# An antibody Fv against a glutaredoxin family protein

The target was a glutaredoxin family protein from a Deltaproteobacteria bacterium.

Target sequence: MMHAAPVLLYTRTGCPYCAAMRAELAARGVAVREVNLTEHPEAVAELLKVTRGRRIVPVVVGGGRIEIAPEGGSSF

Starting Fv, with heavy (HC) and light (LC) chains each numbered sequentially: VH: QVHLVQSGAEVKEPGSSVTVSCKASGGSLDDYVISWVRQAPGQGLEWMGGILAILGVATSAQRFQGRVTFTADESTTTVYMDLSSLRSDDTAVYYCARDMEKEDSGRRTFTSVGFESWGQGTLVTVSS VL: EIVMTQSPATLSLSSGERATLSCRASRSIKKDLAWYQQKPGQAPRLLIYDYSKRETGFSARFAGSGSGTEFTLTISSLQSEDSAIYYCQQNYNFNSLTFGQGTKVEIK

All structures and substitution effects came from computation, not from experiment.

## The Gly63–Ile68 segment and the Arg52–Arg54 loop

The first step combined HC T111K and LC F94P. HC Thr111 had hydrogen-bonded to target Glu67, while LC Phe94 lay against target Val7, Leu25, Val60, Arg65 and Glu67. Predicted affinity increased greatly, and the pair became the baseline. LC Pro94 kept the Val7 contact and brought main-chain hydrogen bonds with target Gly63, Gly64 and Arg65. HC Lys111 rested on Glu67, close to the like charge of Arg65. Proline may have shaped its loop for backbone pairing, though this step alone could not apportion the credit.

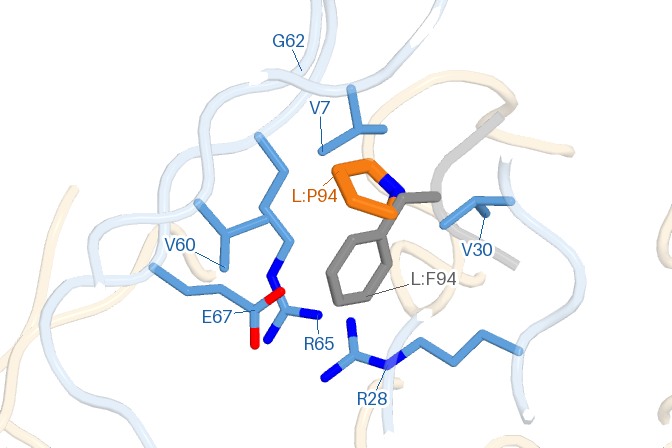
LC F94P near target Val7, Val60, Arg65 and Glu67, with the old side chain gray, the new one orange and target residues blue. Dashes in these pictures mark polar contacts in a single prediction; the text follows the consensus of the predictions, so the two can differ.

HC F110M replaced a ring that leaned on target Ile68, at a position also joined to Ile68 by a backbone hydrogen bond. The design ranked better and became the baseline. Methionine preserved both interactions and also reached target Ile66, while the HC Arg107 backbone gained a bond to target Arg54. A flexible hydrophobic chain probably fitted the two isoleucines better than a rigid ring.

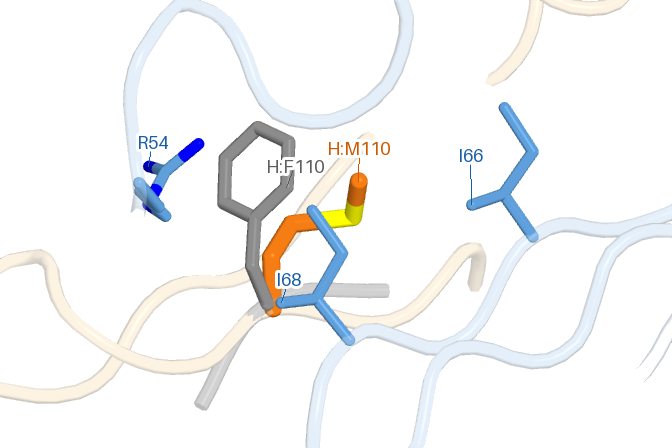
HC F110M with target Arg54, Ile66 and Ile68.

HC R107K changed the residue whose backbone now bonded to target Arg54. The predicted effect was neutral, and the baseline stood. Lysine kept the bond, as might be expected for a main-chain contact.

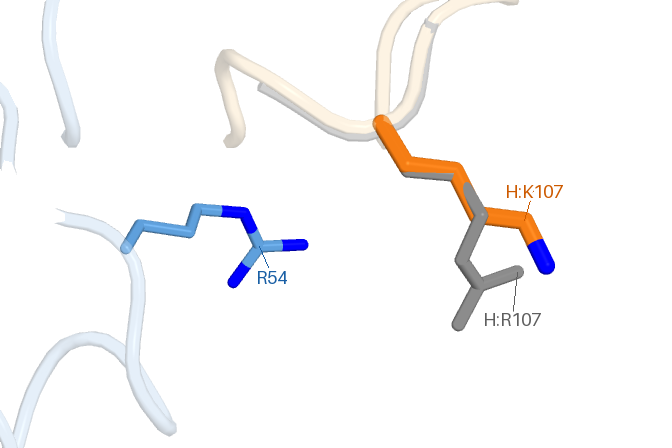
HC R107K beside target Arg54.

HC D31N and HC E103D altered residues that formed salt bridges with target Arg52 and Arg54, respectively. Predicted affinity hardly moved, and neither was kept. HC Asp103 still bridged to Arg54, whereas HC Asn31 retained only its backbone bond to Arg52. Either the lost bridge was worth little, or new hydrophobic contacts from HC Leu52 and HC Val57 compensated.

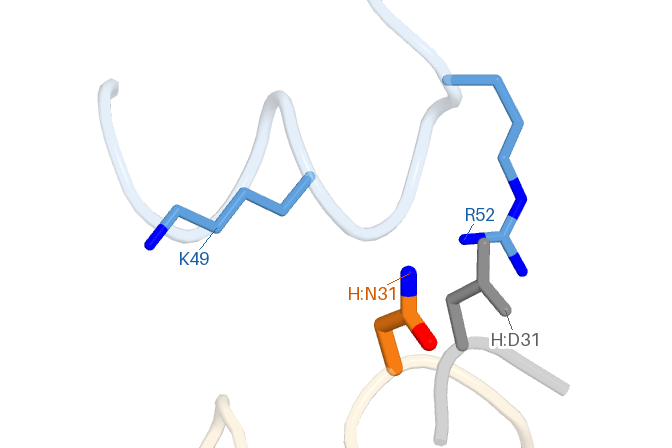
HC D31N with target Lys49 and Arg52.

HC D31N was then paired with HC K111T, removing the acid beside target Arg52 and the lysine against target Glu67. The design ranked level with the baseline and was set aside. The Arg52 bridge again disappeared, and threonine only grazed the target, suggesting that neither binder charge was essential.

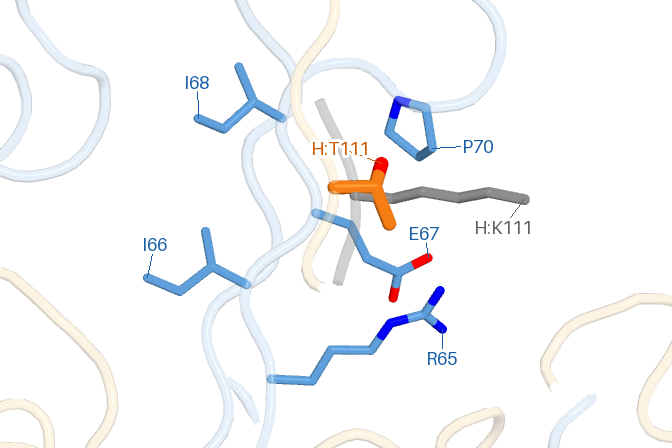
HC K111T with target Arg65, Ile66, Glu67, Ile68 and Pro70.

## The surface around target Ala5 and Val7

The next step joined HC V57H to LC N95Y. HC Val57 had skimmed target Leu8, Gly62 and Gly63; LC Asn95 touched target Val7 and hydrogen-bonded to the backbone of Ala5 and Gly63. The predicted effect was strongly negative, and both were discarded. Histidine contacted target Ala5, Leu8 and Val61 and bonded to the Pro6 backbone. Tyrosine met target Val7 and Val30 but lacked the asparagine's hydrogen bonds, a plausible cost, although histidine could also have contributed.

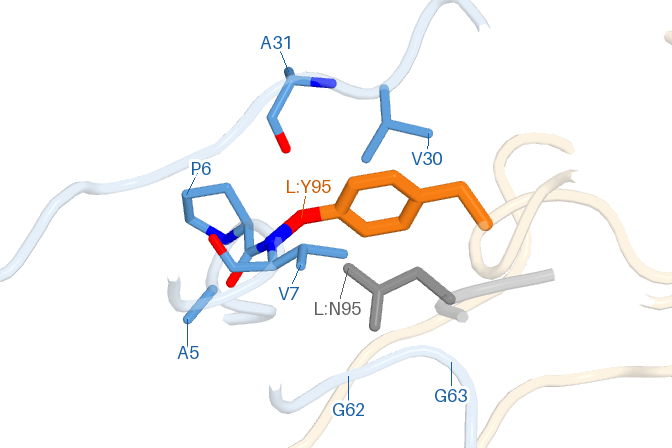
LC N95Y among target Ala5, Val7, Val30 and Gly63.

LC N95L replaced the same asparagine, with its bonds to target Ala5 and Gly63, on its own. Predicted affinity decreased sharply, so asparagine stayed. Leucine lay against target Pro6, Val7 and Val30, but its side chain could not hydrogen-bond, and some HC contacts with target Arg52 vanished too. Added hydrophobic contact apparently could not replace an amide that satisfied the target's backbone.

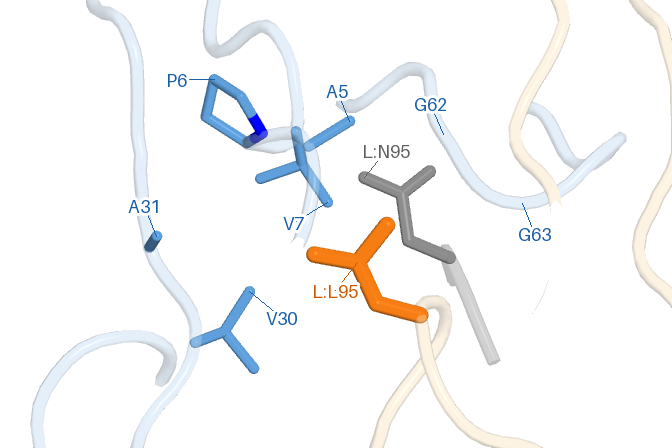
LC N95L with target Ala5, Pro6, Val7, Val30 and Gly63.

## Beside target Glu67 and Pro70

HC K111T alone removed the lysine lying on target Glu67 near Arg65. Predicted affinity was essentially unchanged, and the baseline kept lysine. Threonine made only glancing contacts. Since the starting residue served equally well here, the first step's gain most likely came from LC F94P.

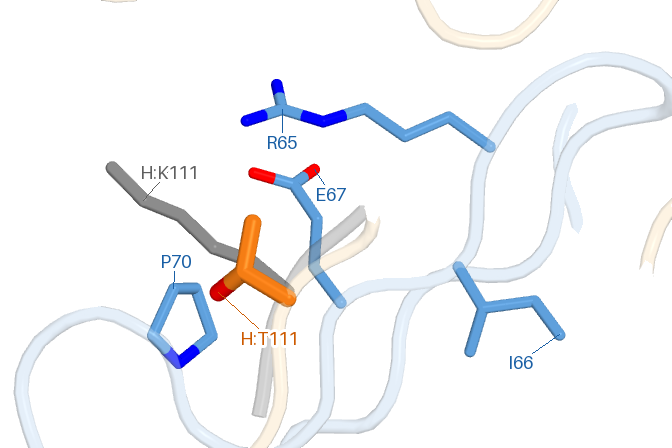
HC K111T beside target Arg65, Ile66, Glu67 and Pro70.

HC K111I exchanged that lysine beside target Glu67 for a branched hydrophobic residue. It ranked about the same and was not adopted. Isoleucine touched target Pro70 instead, so the position seemed tolerant of quite different chemistries.

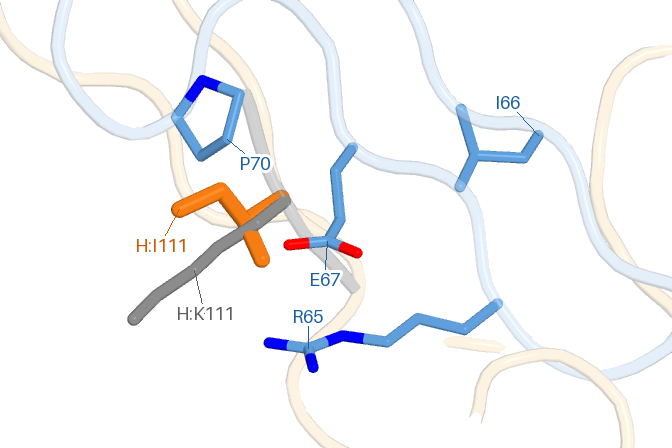
HC K111I with target Arg65, Ile66, Glu67 and Pro70.

## CDR-H1 against target Arg52 and Gly64

HC Y32Q removed an aromatic ring that rested against target Arg52. The design ranked far worse and was dropped. Glutamine scarcely reached the arginine, and both the HC Asp31 backbone bond to Arg52 and the HC Glu103 bridge to target Arg54 were lost. Aromatic rings are good partners for arginine, and this one may have steadied the surrounding polar contacts.

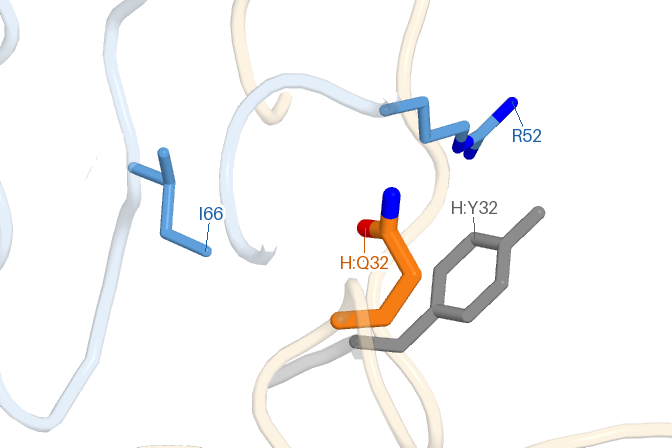
HC Y32Q with target Arg52 and Ile66.

HC S35T added a methyl group to a residue that only brushed target Gly64. The predicted effect was negligible, and serine remained. Threonine made no persistent target contact, consistent with a peripheral position.

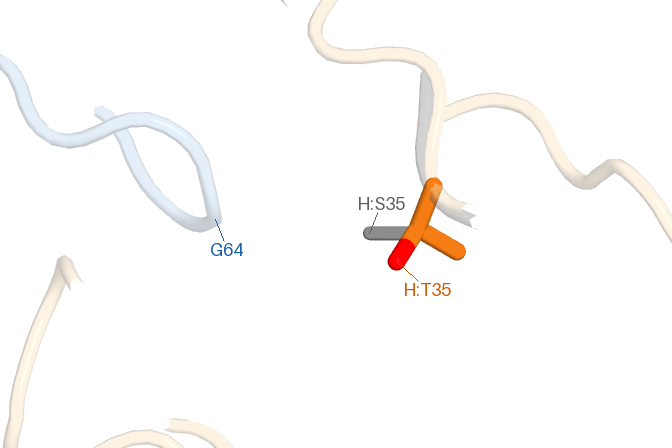
HC S35T near target Gly64.

HC V33P came together with LC N91D. HC Val33 had covered target Gly64, Arg65 and Ile66, while LC Asn91 touched Arg65 and bonded to it through its own backbone. Predicted affinity decreased, and the baseline held. Aspartate formed a salt bridge with Arg65 in place of the backbone bond, proline lost contact with that arginine, and LC Pro94 lost its bond to Gly64. The new bridge seemingly did not repay a poorer fit, but neither substitution was tested alone.

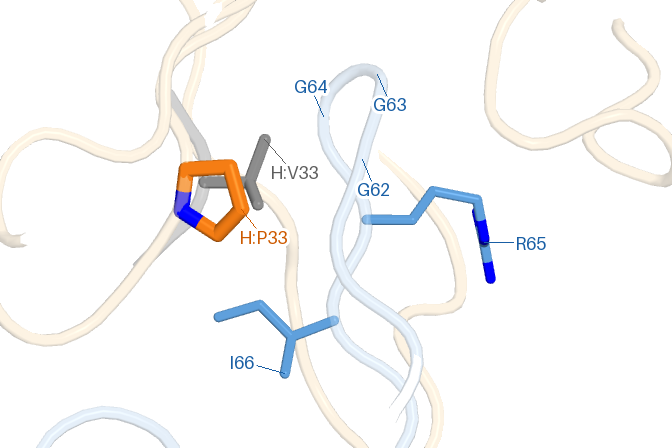
HC V33P along target Gly62 to Ile66.

HC Y32H put a different ring in place of the tyrosine against target Arg52. It ranked alongside the baseline, which was retained. Histidine stayed against the arginine and added a hydrogen bond to it, supporting the idea that an aromatic ring mattered more than tyrosine itself.

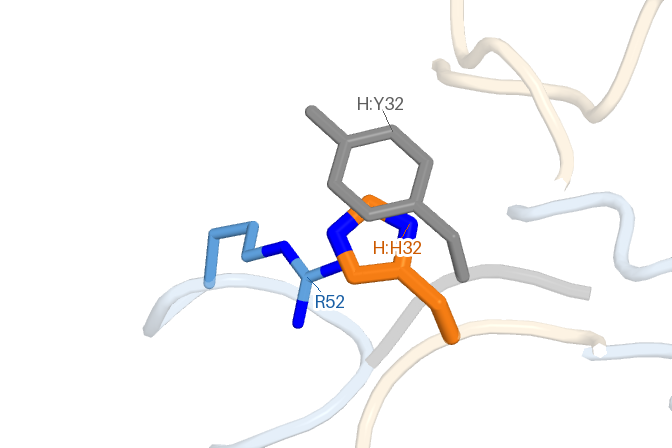
HC Y32H beside target Arg52.

HC Y32D and HC I54E placed acids where tyrosine had touched target Arg52 and isoleucine had touched target Lys49. The predicted effect was large and negative, and neither was carried forward. Glutamate contacted Lys49 without forming a salt bridge, and aspartate hardly met Arg52. The bridges from HC Glu101 to Arg52 and from HC Glu103 to target Arg54 also broke. Losing the ring may have been enough, as with glutamine, though the share of HC I54E was unresolved.

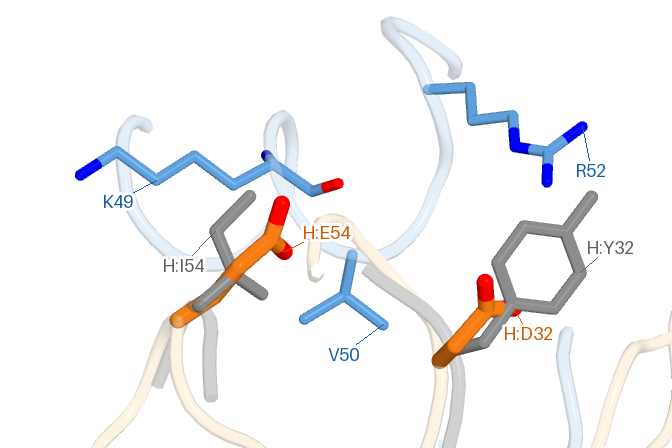
HC Y32D and HC I54E with target Lys49, Val50 and Arg52.

HC V33H and HC V57A changed one valine seated on target Gly64, Arg65 and Ile66 and another in faint contact with target Leu8, Gly62 and Gly63. The pair ranked much worse and was rejected. Histidine lost Arg65, alanine had no lasting contact, and the HC Tyr32 contact and HC Asp31 backbone bond with target Arg52 disappeared. The bulkier histidine may have displaced CDR-H1, but its effect could not be separated from the alanine's.

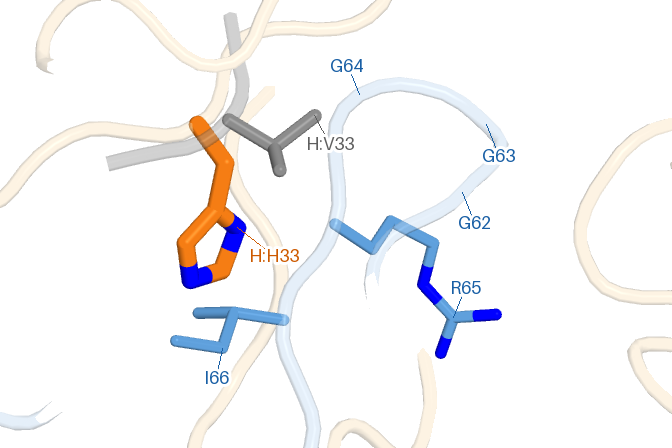
HC V33H along target Gly62 to Ile66.

## The interface as a whole

The best design carried LC F94P, HC F110M and HC T111K. It ranked far better than the start, with a confidently predicted interface.

Its sequence: VH: QVHLVQSGAEVKEPGSSVTVSCKASGGSLDDYVISWVRQAPGQGLEWMGGILAILGVATSAQRFQGRVTFTADESTTTVYMDLSSLRSDDTAVYYCARDMEKEDSGRRTMKSVGFESWGQGTLVTVSS VL: EIVMTQSPATLSLSSGERATLSCRASRSIKKDLAWYQQKPGQAPRLLIYDYSKRETGFSARFAGSGSGTEFTLTISSLQSEDSAIYYCQQNYNPNSLTFGQGTKVEIK

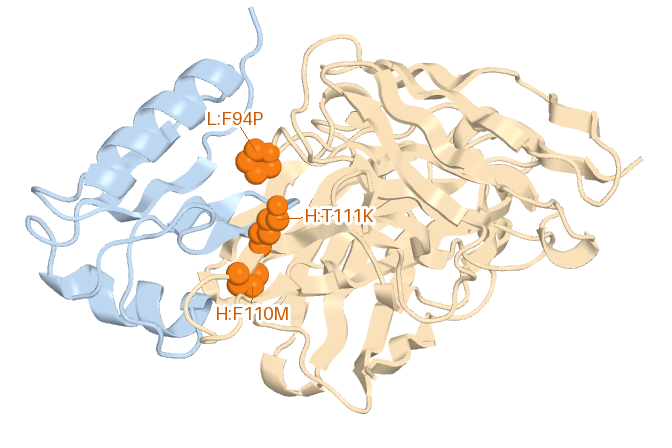
The whole final complex, with the target pale blue, the binder pale orange and side chains that differ from the start as orange spheres.

The predictions favored a binder that engaged the target's backbone from Gly63 to Ile68. That meant proline at LC 94, an asparagine at LC 95 bonding to target Ala5 and Gly63, and a flexible hydrophobic residue at HC 110 across target Ile66 and Ile68. At target Arg52, they favored an aromatic ring at HC 32, either tyrosine or histidine. Valine at HC 33 also looked worth keeping, although it was only replaced in paired steps. HC positions 31, 35, 103, 107 and 111 tolerated the substitutions tried.

The changes to avoid, by these predictions, were trading the hydrogen bonds of LC Asn95 for hydrophobic bulk, removing the ring at HC 32 and, less certainly, replacing well-fitted residues with acids merely because a target lysine or arginine lay nearby.